User: Which surface of this bacterial SET domain-containing protein does my 75-residue minibinder cover?

Target: MLSEKELHQLFYKKSSGIHGYGLFARGKIKKGDYMGEYDGPTVKRNGSHVLWVEDDGDDKWIGRNGKNLLRYLNHSTKPHAEFIGFELFALRNISPDDEITIDYGEEP

Starting binder: SRERREYERLVREAARELARLIREGASRRAVRRARRRWIRLINYIVRRGEGLRLSQEVFERSVEAIERAREEAAQ

The two are predicted to dock like this:
């Protein structure tokens, strides 16, 4: 949906205070805004940038090995955004230079 | 790699629980909740910030157990 050029106009990669590299907002993003798609080849094997999503119709799951900027999204229990399938949407307003985070998972 | 083994244990346990619910013909809500937990554990282990990775063997065994349960439930 969004091109790589469009993603770079919305976001940038930088060293993260959370972990490694992170994804940061260039400008303001409003609650509910579309933020792009986790894009890359469909895979059957796990990997460091593979995102797994549920397939509603078949009680199955689909993995994508992320190749675009969205692969740099870090985890937070107070996330800025969420995936609906492979599409990313803002959960709240995001300010310029905020590190954008999502809630990837279950704590032990 | 004690932490990695603990997360791998949780992944295996979540997969077993999902497989059990499928075999028992549990409600769609219960099955969906268990599947979500398993998927979120898999996604989470990579994103913790320590470069932890789920072993391919643990991942593949999990998938195999769940798919086997589906096949058994369909018969």
């Amino acid at each position: 949906m969004l091109s790589e050029k469009e993603l770079h106009q919305l976001f940038y990669k930088k060293s993260s205070g959370i972990h490694g590299y992170g994804l940061f907002a260039r400008g303001k993003i409003k609650k509910g805004d579309y933020m792009g798609e986790y894009d890359g080849p469909t895979v059957k094997r796990n990997g460091s940038h593979v995102l797994w999503v549920e397939d509603d119709g078949d009680d199955k799951w689909i993995g994508r090995n992320g190749k675009n900027l969205l692969r740099y999204l870090n985890h937070s229990t107070k996330p800025h955004a969420e995936f609906i399938g492979f599409e990313l949407f803002a959960l709240r307003n995001i300010s310029p230079d905020d590190e954008i985070t999502i809630d990837y998972g279950e704590e032990p | 790699s004690r932490e990695r083994r603990e997360y791998e244990r949780l992944v295996r346990e979540a997969a077993r629980e999902l497989a059990r619910l499928i075999r028992e013909g549990a409600s769609r809500r219960a099955v969906r909740r268990a599947r979500r937990r398993w998927i979120r554990l898999i996604n989470y282990i990579v994103r913790r910030g320590e470069g932890l990775r789920l072993s391919q063997e643990v991942f593949e065994r999990s998938v195999e157990a769940i798919e086997r349960a589906r096949e058994e439930a369909a018969q």

Expert: It covers the strands carrying target Trp52 and Trp61 and the surrounding loops, including acidic stretches around target Asp59 and Asp103. The binder's second and third helices make most of the contacts. All structures and outcomes here are computed predictions, not measurements.

User: Would the binder variant with R35K and L41H bind better or worse than the start?

Expert: Far worse, by prediction. Binder Arg35 forms salt bridges with target Glu54 and Asp59, while binder Leu41 only grazes the target. The variant cannot be placed reliably, so neither edit can be singled out.

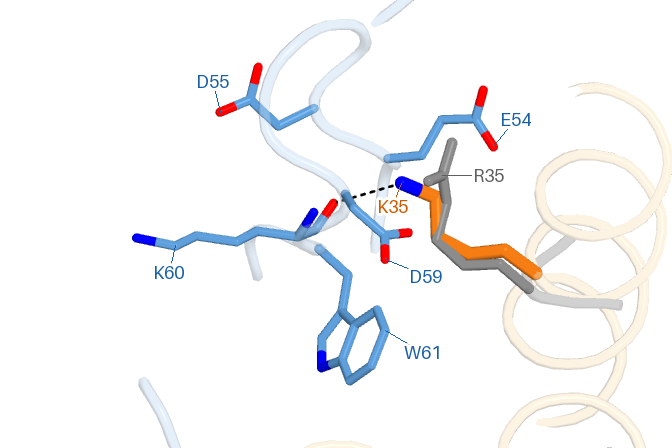
R35K near target Glu54 and Asp59, with the old side chain gray, the new one orange and target residues blue. Only one of the repeated predictions is pictured each time, with dashes for its possible hydrogen bonds; the description keeps to bonds found in a majority of the models.

User: In what direction, if any, would I42V and Y44F move binding?

Expert: Predicted binding stays put, and the start remains the running best. Binder Val42 still meets target Trp52, and binder Phe44 still meets target His75 and Gly105, suggesting the tyrosine hydroxyl is dispensable here.

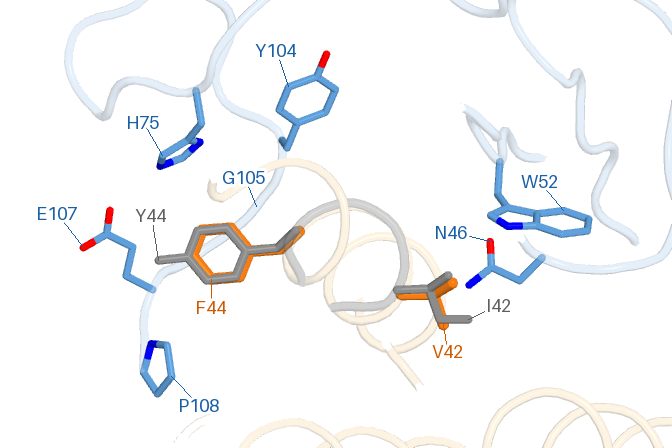
Y44F and I42V with target Trp52, His75 and Gly105.

User: Are W38A, I39M and N43Y deleterious to binding?

Expert: Yes, severely so in the prediction, which finds no dependable placement. Binder Trp38 and Ile39 lie against target Trp61, and binder Asn43 hydrogen-bonds to the backbone of target Trp52. The edits may disrupt both packing and bonding.

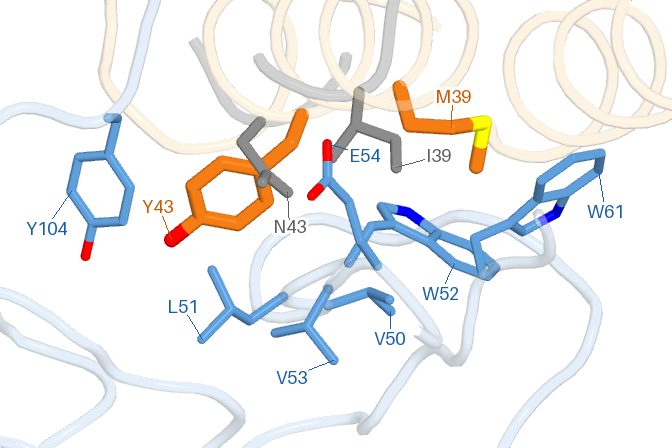
N43Y and I39M, laid onto the earlier design's pose, near target Trp52 and Trp61.

User: Would the N43V, R47I and I66Y variant bind the target better or worse than the running best?

Expert: Far worse, as modelled, with no clear bound arrangement. Valine and isoleucine cannot supply the side-chain hydrogen bonds from binder Asn43 to target Trp52, or from binder Arg47 to target Tyr38, Ser48 and Tyr104. I66Y also adds bulk beside target Trp61.

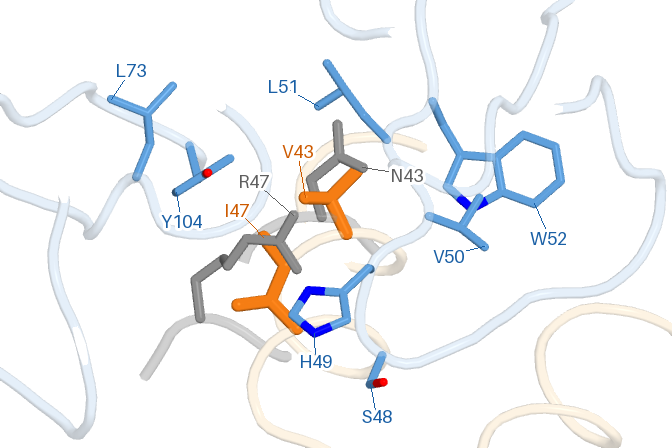
R47I and N43V, laid onto the earlier design's pose, near target Ser48, Trp52 and Tyr104.

User: Which way, if any, would V46N and I66V move binding?

Expert: Upward, by prediction, making this the running best. Binder Val46 simply rests on target Ser48; asparagine keeps that contact and hydrogen-bonds to the target's own Asn46 and the backbone of target Gly47 and Val50. These bonds plausibly outweigh binder position 66 losing steady contact with target Trp61.

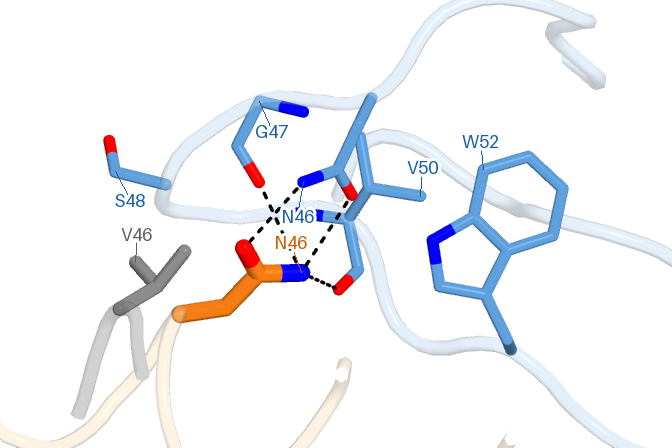
V46N with target Asn46, Gly47, Ser48 and Val50.

User: Are E3R, W38F and R48V deleterious?

Expert: No, they are predicted to be advantageous, and all join the running best. Binder Arg3 gains a salt bridge with target Glu107, and binder Phe38 keeps a ring against target Trp61. Binder Val48 meets target His75, whereas the arginine only brushes target His19. The credit cannot be divided.

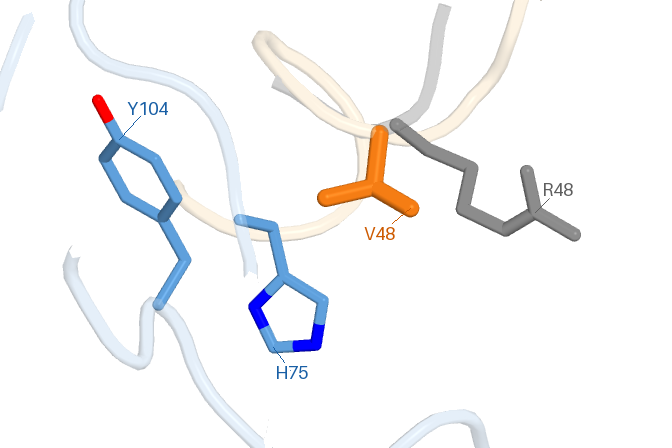
R48V with target His75 and Tyr104.

User: Would the Y44L, A65L and R70L variant bind better or worse than the running best?

Expert: Neither; it is predicted about the same and is not kept. Binder Leu44 still covers target His75 and Gly105, so a ring may be unnecessary. R70L trades a backbone hydrogen bond with target Asp59 for packing against target Lys60, and binder position 65 stays out of steady contact.

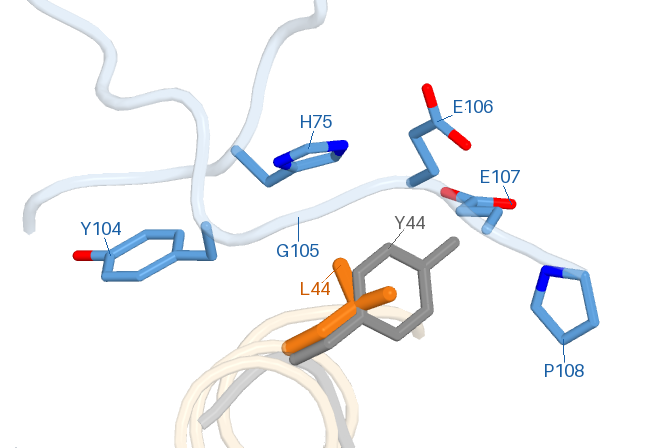
Y44L with target His75, Tyr104 and Gly105.

User: In what direction would N43Y, N46F and E50R move binding?

Expert: Steeply downward, in a prediction that yields no trustworthy complex. Binder Asn43 and Asn46 both bond to target backbone, where large rings may not fit. E50R also reverses the charge beside target His19.

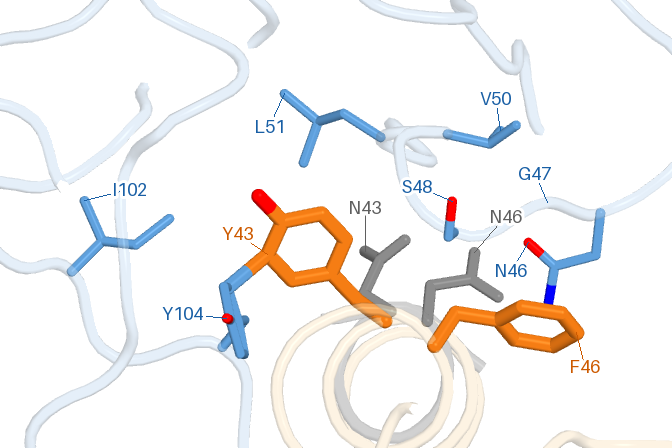
N46F and N43Y near target Gly47, Val50 and Leu51.

User: Do Y7H, R35Y and Q56R harm binding?

Expert: Yes, predicted binding falls. R35Y exchanges salt bridges with target Glu54 and Asp59 for a backbone hydrogen bond to target Lys60, and Y7H loosens contact with target Pro108. Q56R gives up a bond to the backbone of target Asn46 and puts positive charge near target Arg45, which probably repels it.

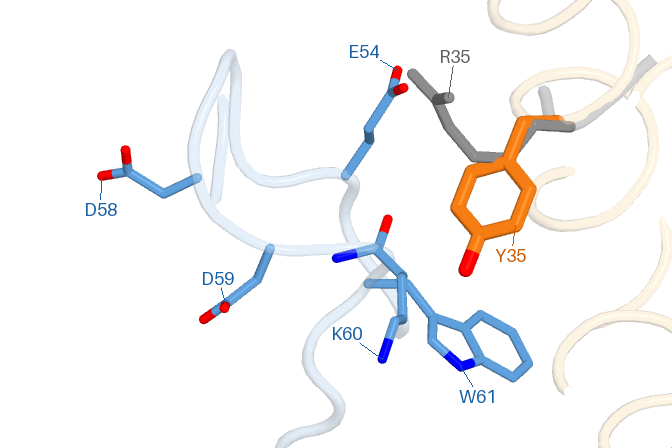
R35Y with target Glu54, Asp59 and Lys60.

User: Would the variant with N43R, Y44F and N46F bind better or worse than the running best?

Expert: Far worse, as computed, with no reliable placement. Since Y44F is tolerated in an earlier variant, replacing the two backbone-bonding binder asparagines with bulky residues is the likelier cause.

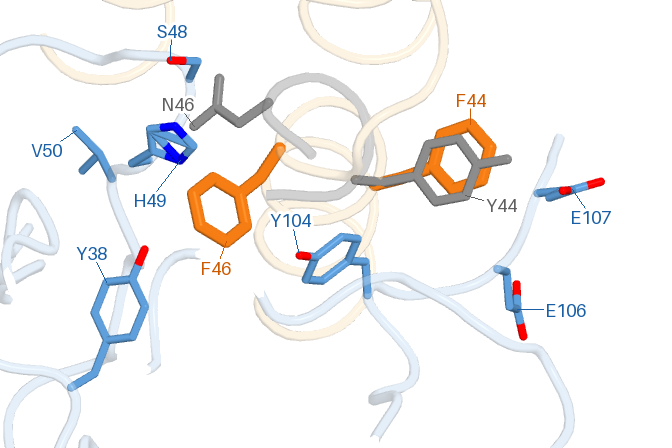
N46F and Y44F near target Ser48, Val50 and Tyr104.

User: Which way would L18S, Y44T and R53N move binding?

Expert: Sharply downward, by prediction. L18S removes contact with target Trp61. Y44T gains a backbone hydrogen bond to target Gly105 but leaves target His75 and Pro108. The lost nonpolar packing may outweigh that bond and binder Asn53's closer contact with target Ser48.

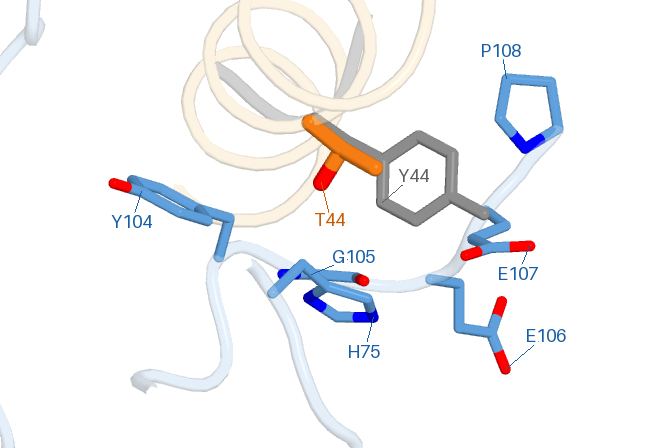
Y44T with target His75, Gly105 and Pro108.

User: Are R32D, R36G and Y44A deleterious?

Expert: Yes, the predicted loss is large. Binder Asp32 brings negative charge near target Asp59, binder Gly36 loses most of arginine's contact with target Glu54, and binder Ala44 reaches only target Tyr104. Repulsion and thinner packing could both contribute.

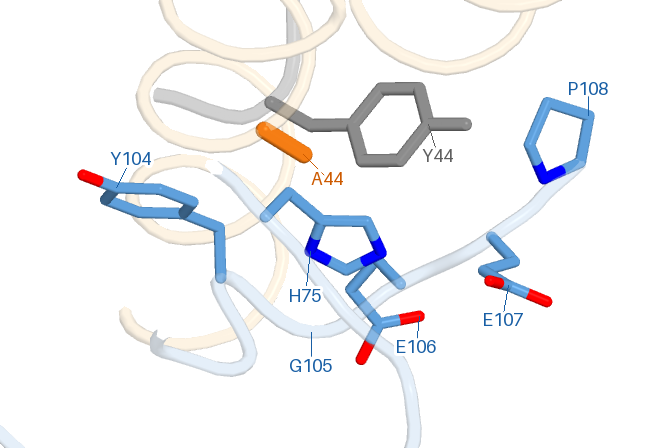
Y44A with target His75, Tyr104 and Pro108.

User: Would the I42V and G51E variant bind better or worse?

Expert: Worse, by prediction. Binder Val42 retains target Trp52, and binder position 51 has no steady contact before or after. Packing against target His75 and Arg45 thins elsewhere, but the contacts offer no clear explanation.

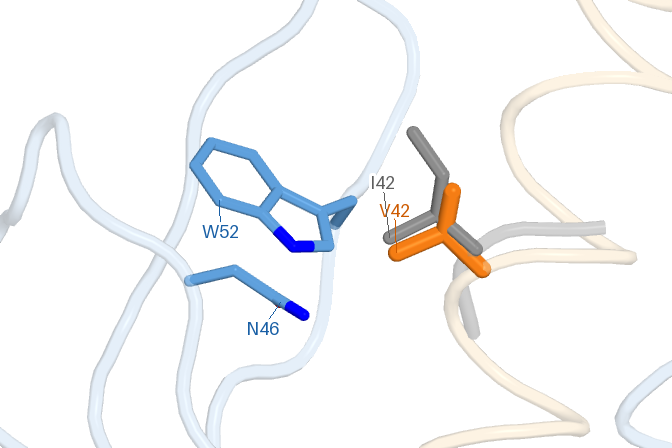
I42V with target Asn46 and Trp52.

User: In what direction would R32K, N43W and F59N move binding?

Expert: Far downward, as modelled, and the binder's placement becomes uncertain. Tryptophan may be too large for binder Asn43's spot against target Leu51 and Trp52. F59N also removes a ring from target Arg45, Asn46 and Trp52, while binder Arg32 has little contact to lose.

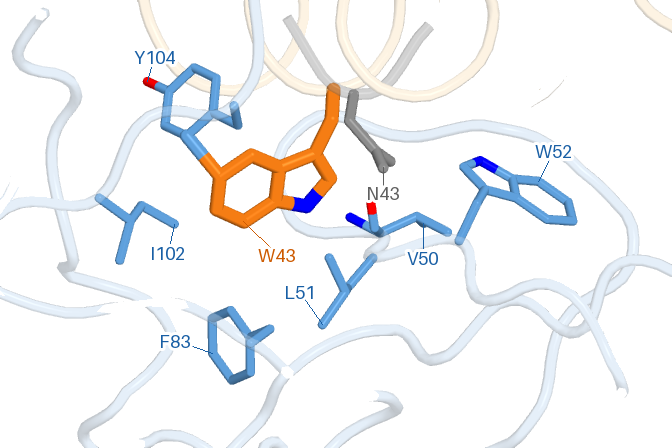
N43W near target Leu51, Trp52 and Tyr104.

User: Do F38Q, N43Y and L54F harm binding?

Expert: Yes, greatly, in a prediction with no convincing bound structure. F38Q takes a ring away from target Trp61, and N43Y removes the amide that bonds to target Trp52. Binder Leu54 only skims target Asn46, so its role is unclear.

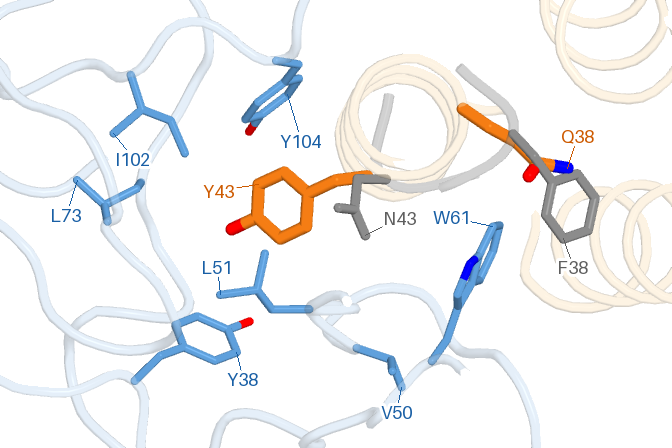
N43Y and F38Q near target Leu51, Trp61 and Tyr104.

User: Would the N46F, E50R and Q56R variant bind the target better or worse than the running best?

Expert: Far worse, by prediction. Binder Phe46 touches target Asn46 and Gly47 but loses asparagine's hydrogen bonds. Binder Arg56 again faces the like-charged target Arg45, while binder position 50 stays against target His19. Lost bonds and repulsion are plausible causes.

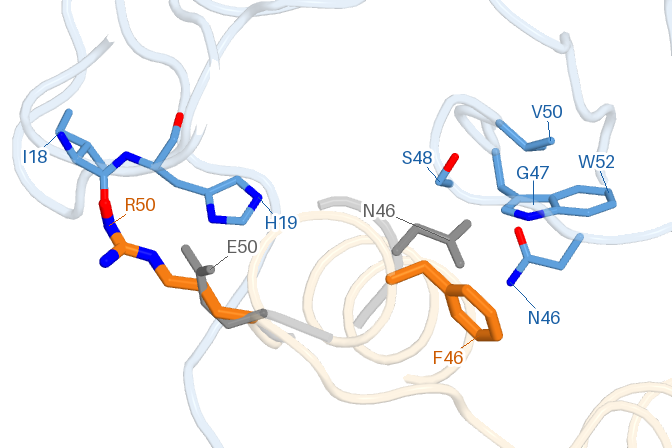
N46F and E50R with target His19, Asn46 and Gly47.

User: Which way, if any, would E6R and I45G move binding?

Expert: Neither way; predicted binding holds, and the edits are not kept. Neither original binder residue contacts the target steadily, and the new Arg6 merely brushes target Pro108, so the interface hardly changes.

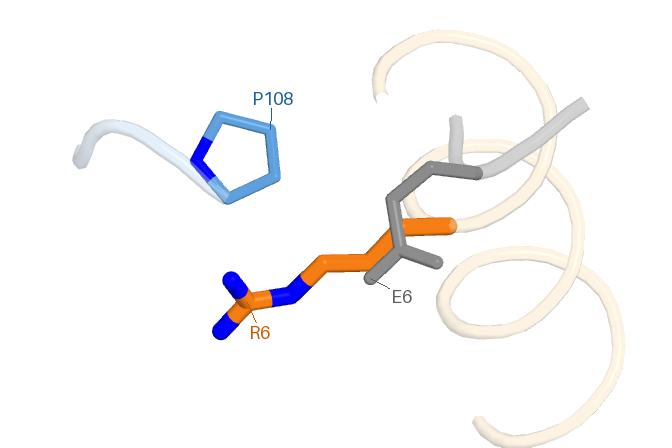
E6R with target Pro108.

User: Are R35N, I42V and R53L deleterious?

Expert: No, they are predicted to help, giving a new running best. Binder Asn35 forgoes arginine's salt bridges, hydrogen-bonds to the backbone of target Lys60 and nestles against target Asp58, Asp59 and Trp61. Binder Ile22, Arg28 and Val31 gain contacts with that acidic loop, perhaps because the shorter side chain lets it approach. Binder Val42 keeps target Trp52 and binder Leu53 has no steady contact, but no edit is isolated.

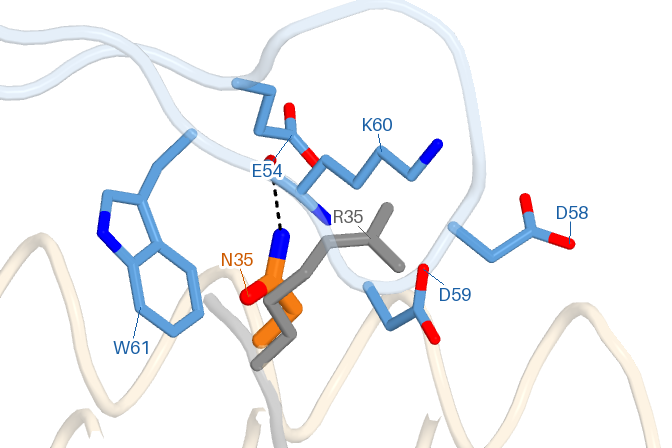
R35N with target Asp58, Asp59, Lys60 and Trp61.

User: Would the R40L, N43T and R70E variant bind better or worse?

Expert: Far worse, as computed. Binder Thr43 preserves the backbone bond to target Trp52, but R40L and R70E remove salt bridges with target Asp103 and Asp59, respectively. The newly gained acidic-loop contacts also disappear, suggesting that charge pairing matters.

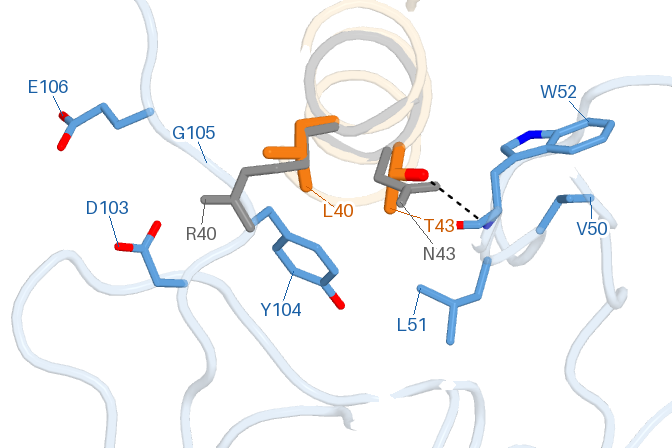
N43T and R40L with target Trp52, Asp103 and Tyr104.

User: Which design is best overall?

Expert: The one carrying E3R, R35N, W38F, I42V, V46N, R48V, R53L and I66V. It is predicted to bind far better than the start, with a confidently modelled interface.

Final binder: SRRRREYERLVREAARELARLIREGASRRAVRRANRRFIRLVNYINRVGEGLLLSQEVFERSVEAVERAREEAAQ

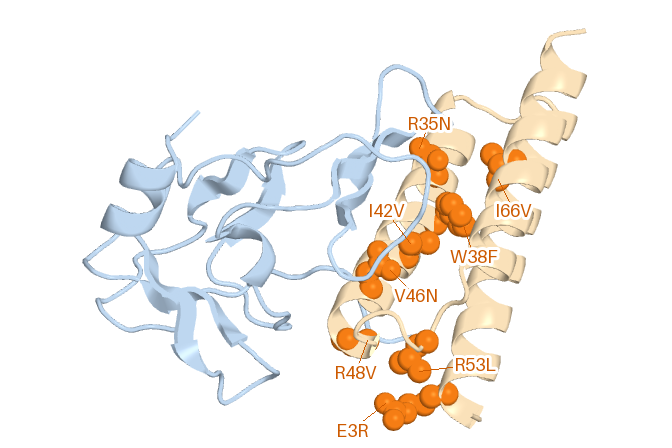
The whole final complex, with the target pale blue, the binder pale orange and side chains that differ from the start as orange spheres.

User: What does this target want from a binder?

Expert: The predictions favor compact hydrogen-bonding side chains against the target's backbone, namely asparagines at binder positions 35, 43 and 46. Around them, they favor nonpolar residues at binder positions 38, 39, 42, 59, 63 and 66 to cover target Trp52 and Trp61, and tyrosine, phenylalanine or leucine at binder position 44 beside target His75. They also favor complementary charges: binder arginines 28, 32, 36, 40 and 70 facing the target's acidic residues, and binder Glu60 and neutral Gln56 beside target Arg45.

They disfavor bulky residues at binder positions 43 and 46, small ones at 44, positive charge at 56, and acidic residues facing target Asp59. Because every variant combines edits, each of these preferences is an inference.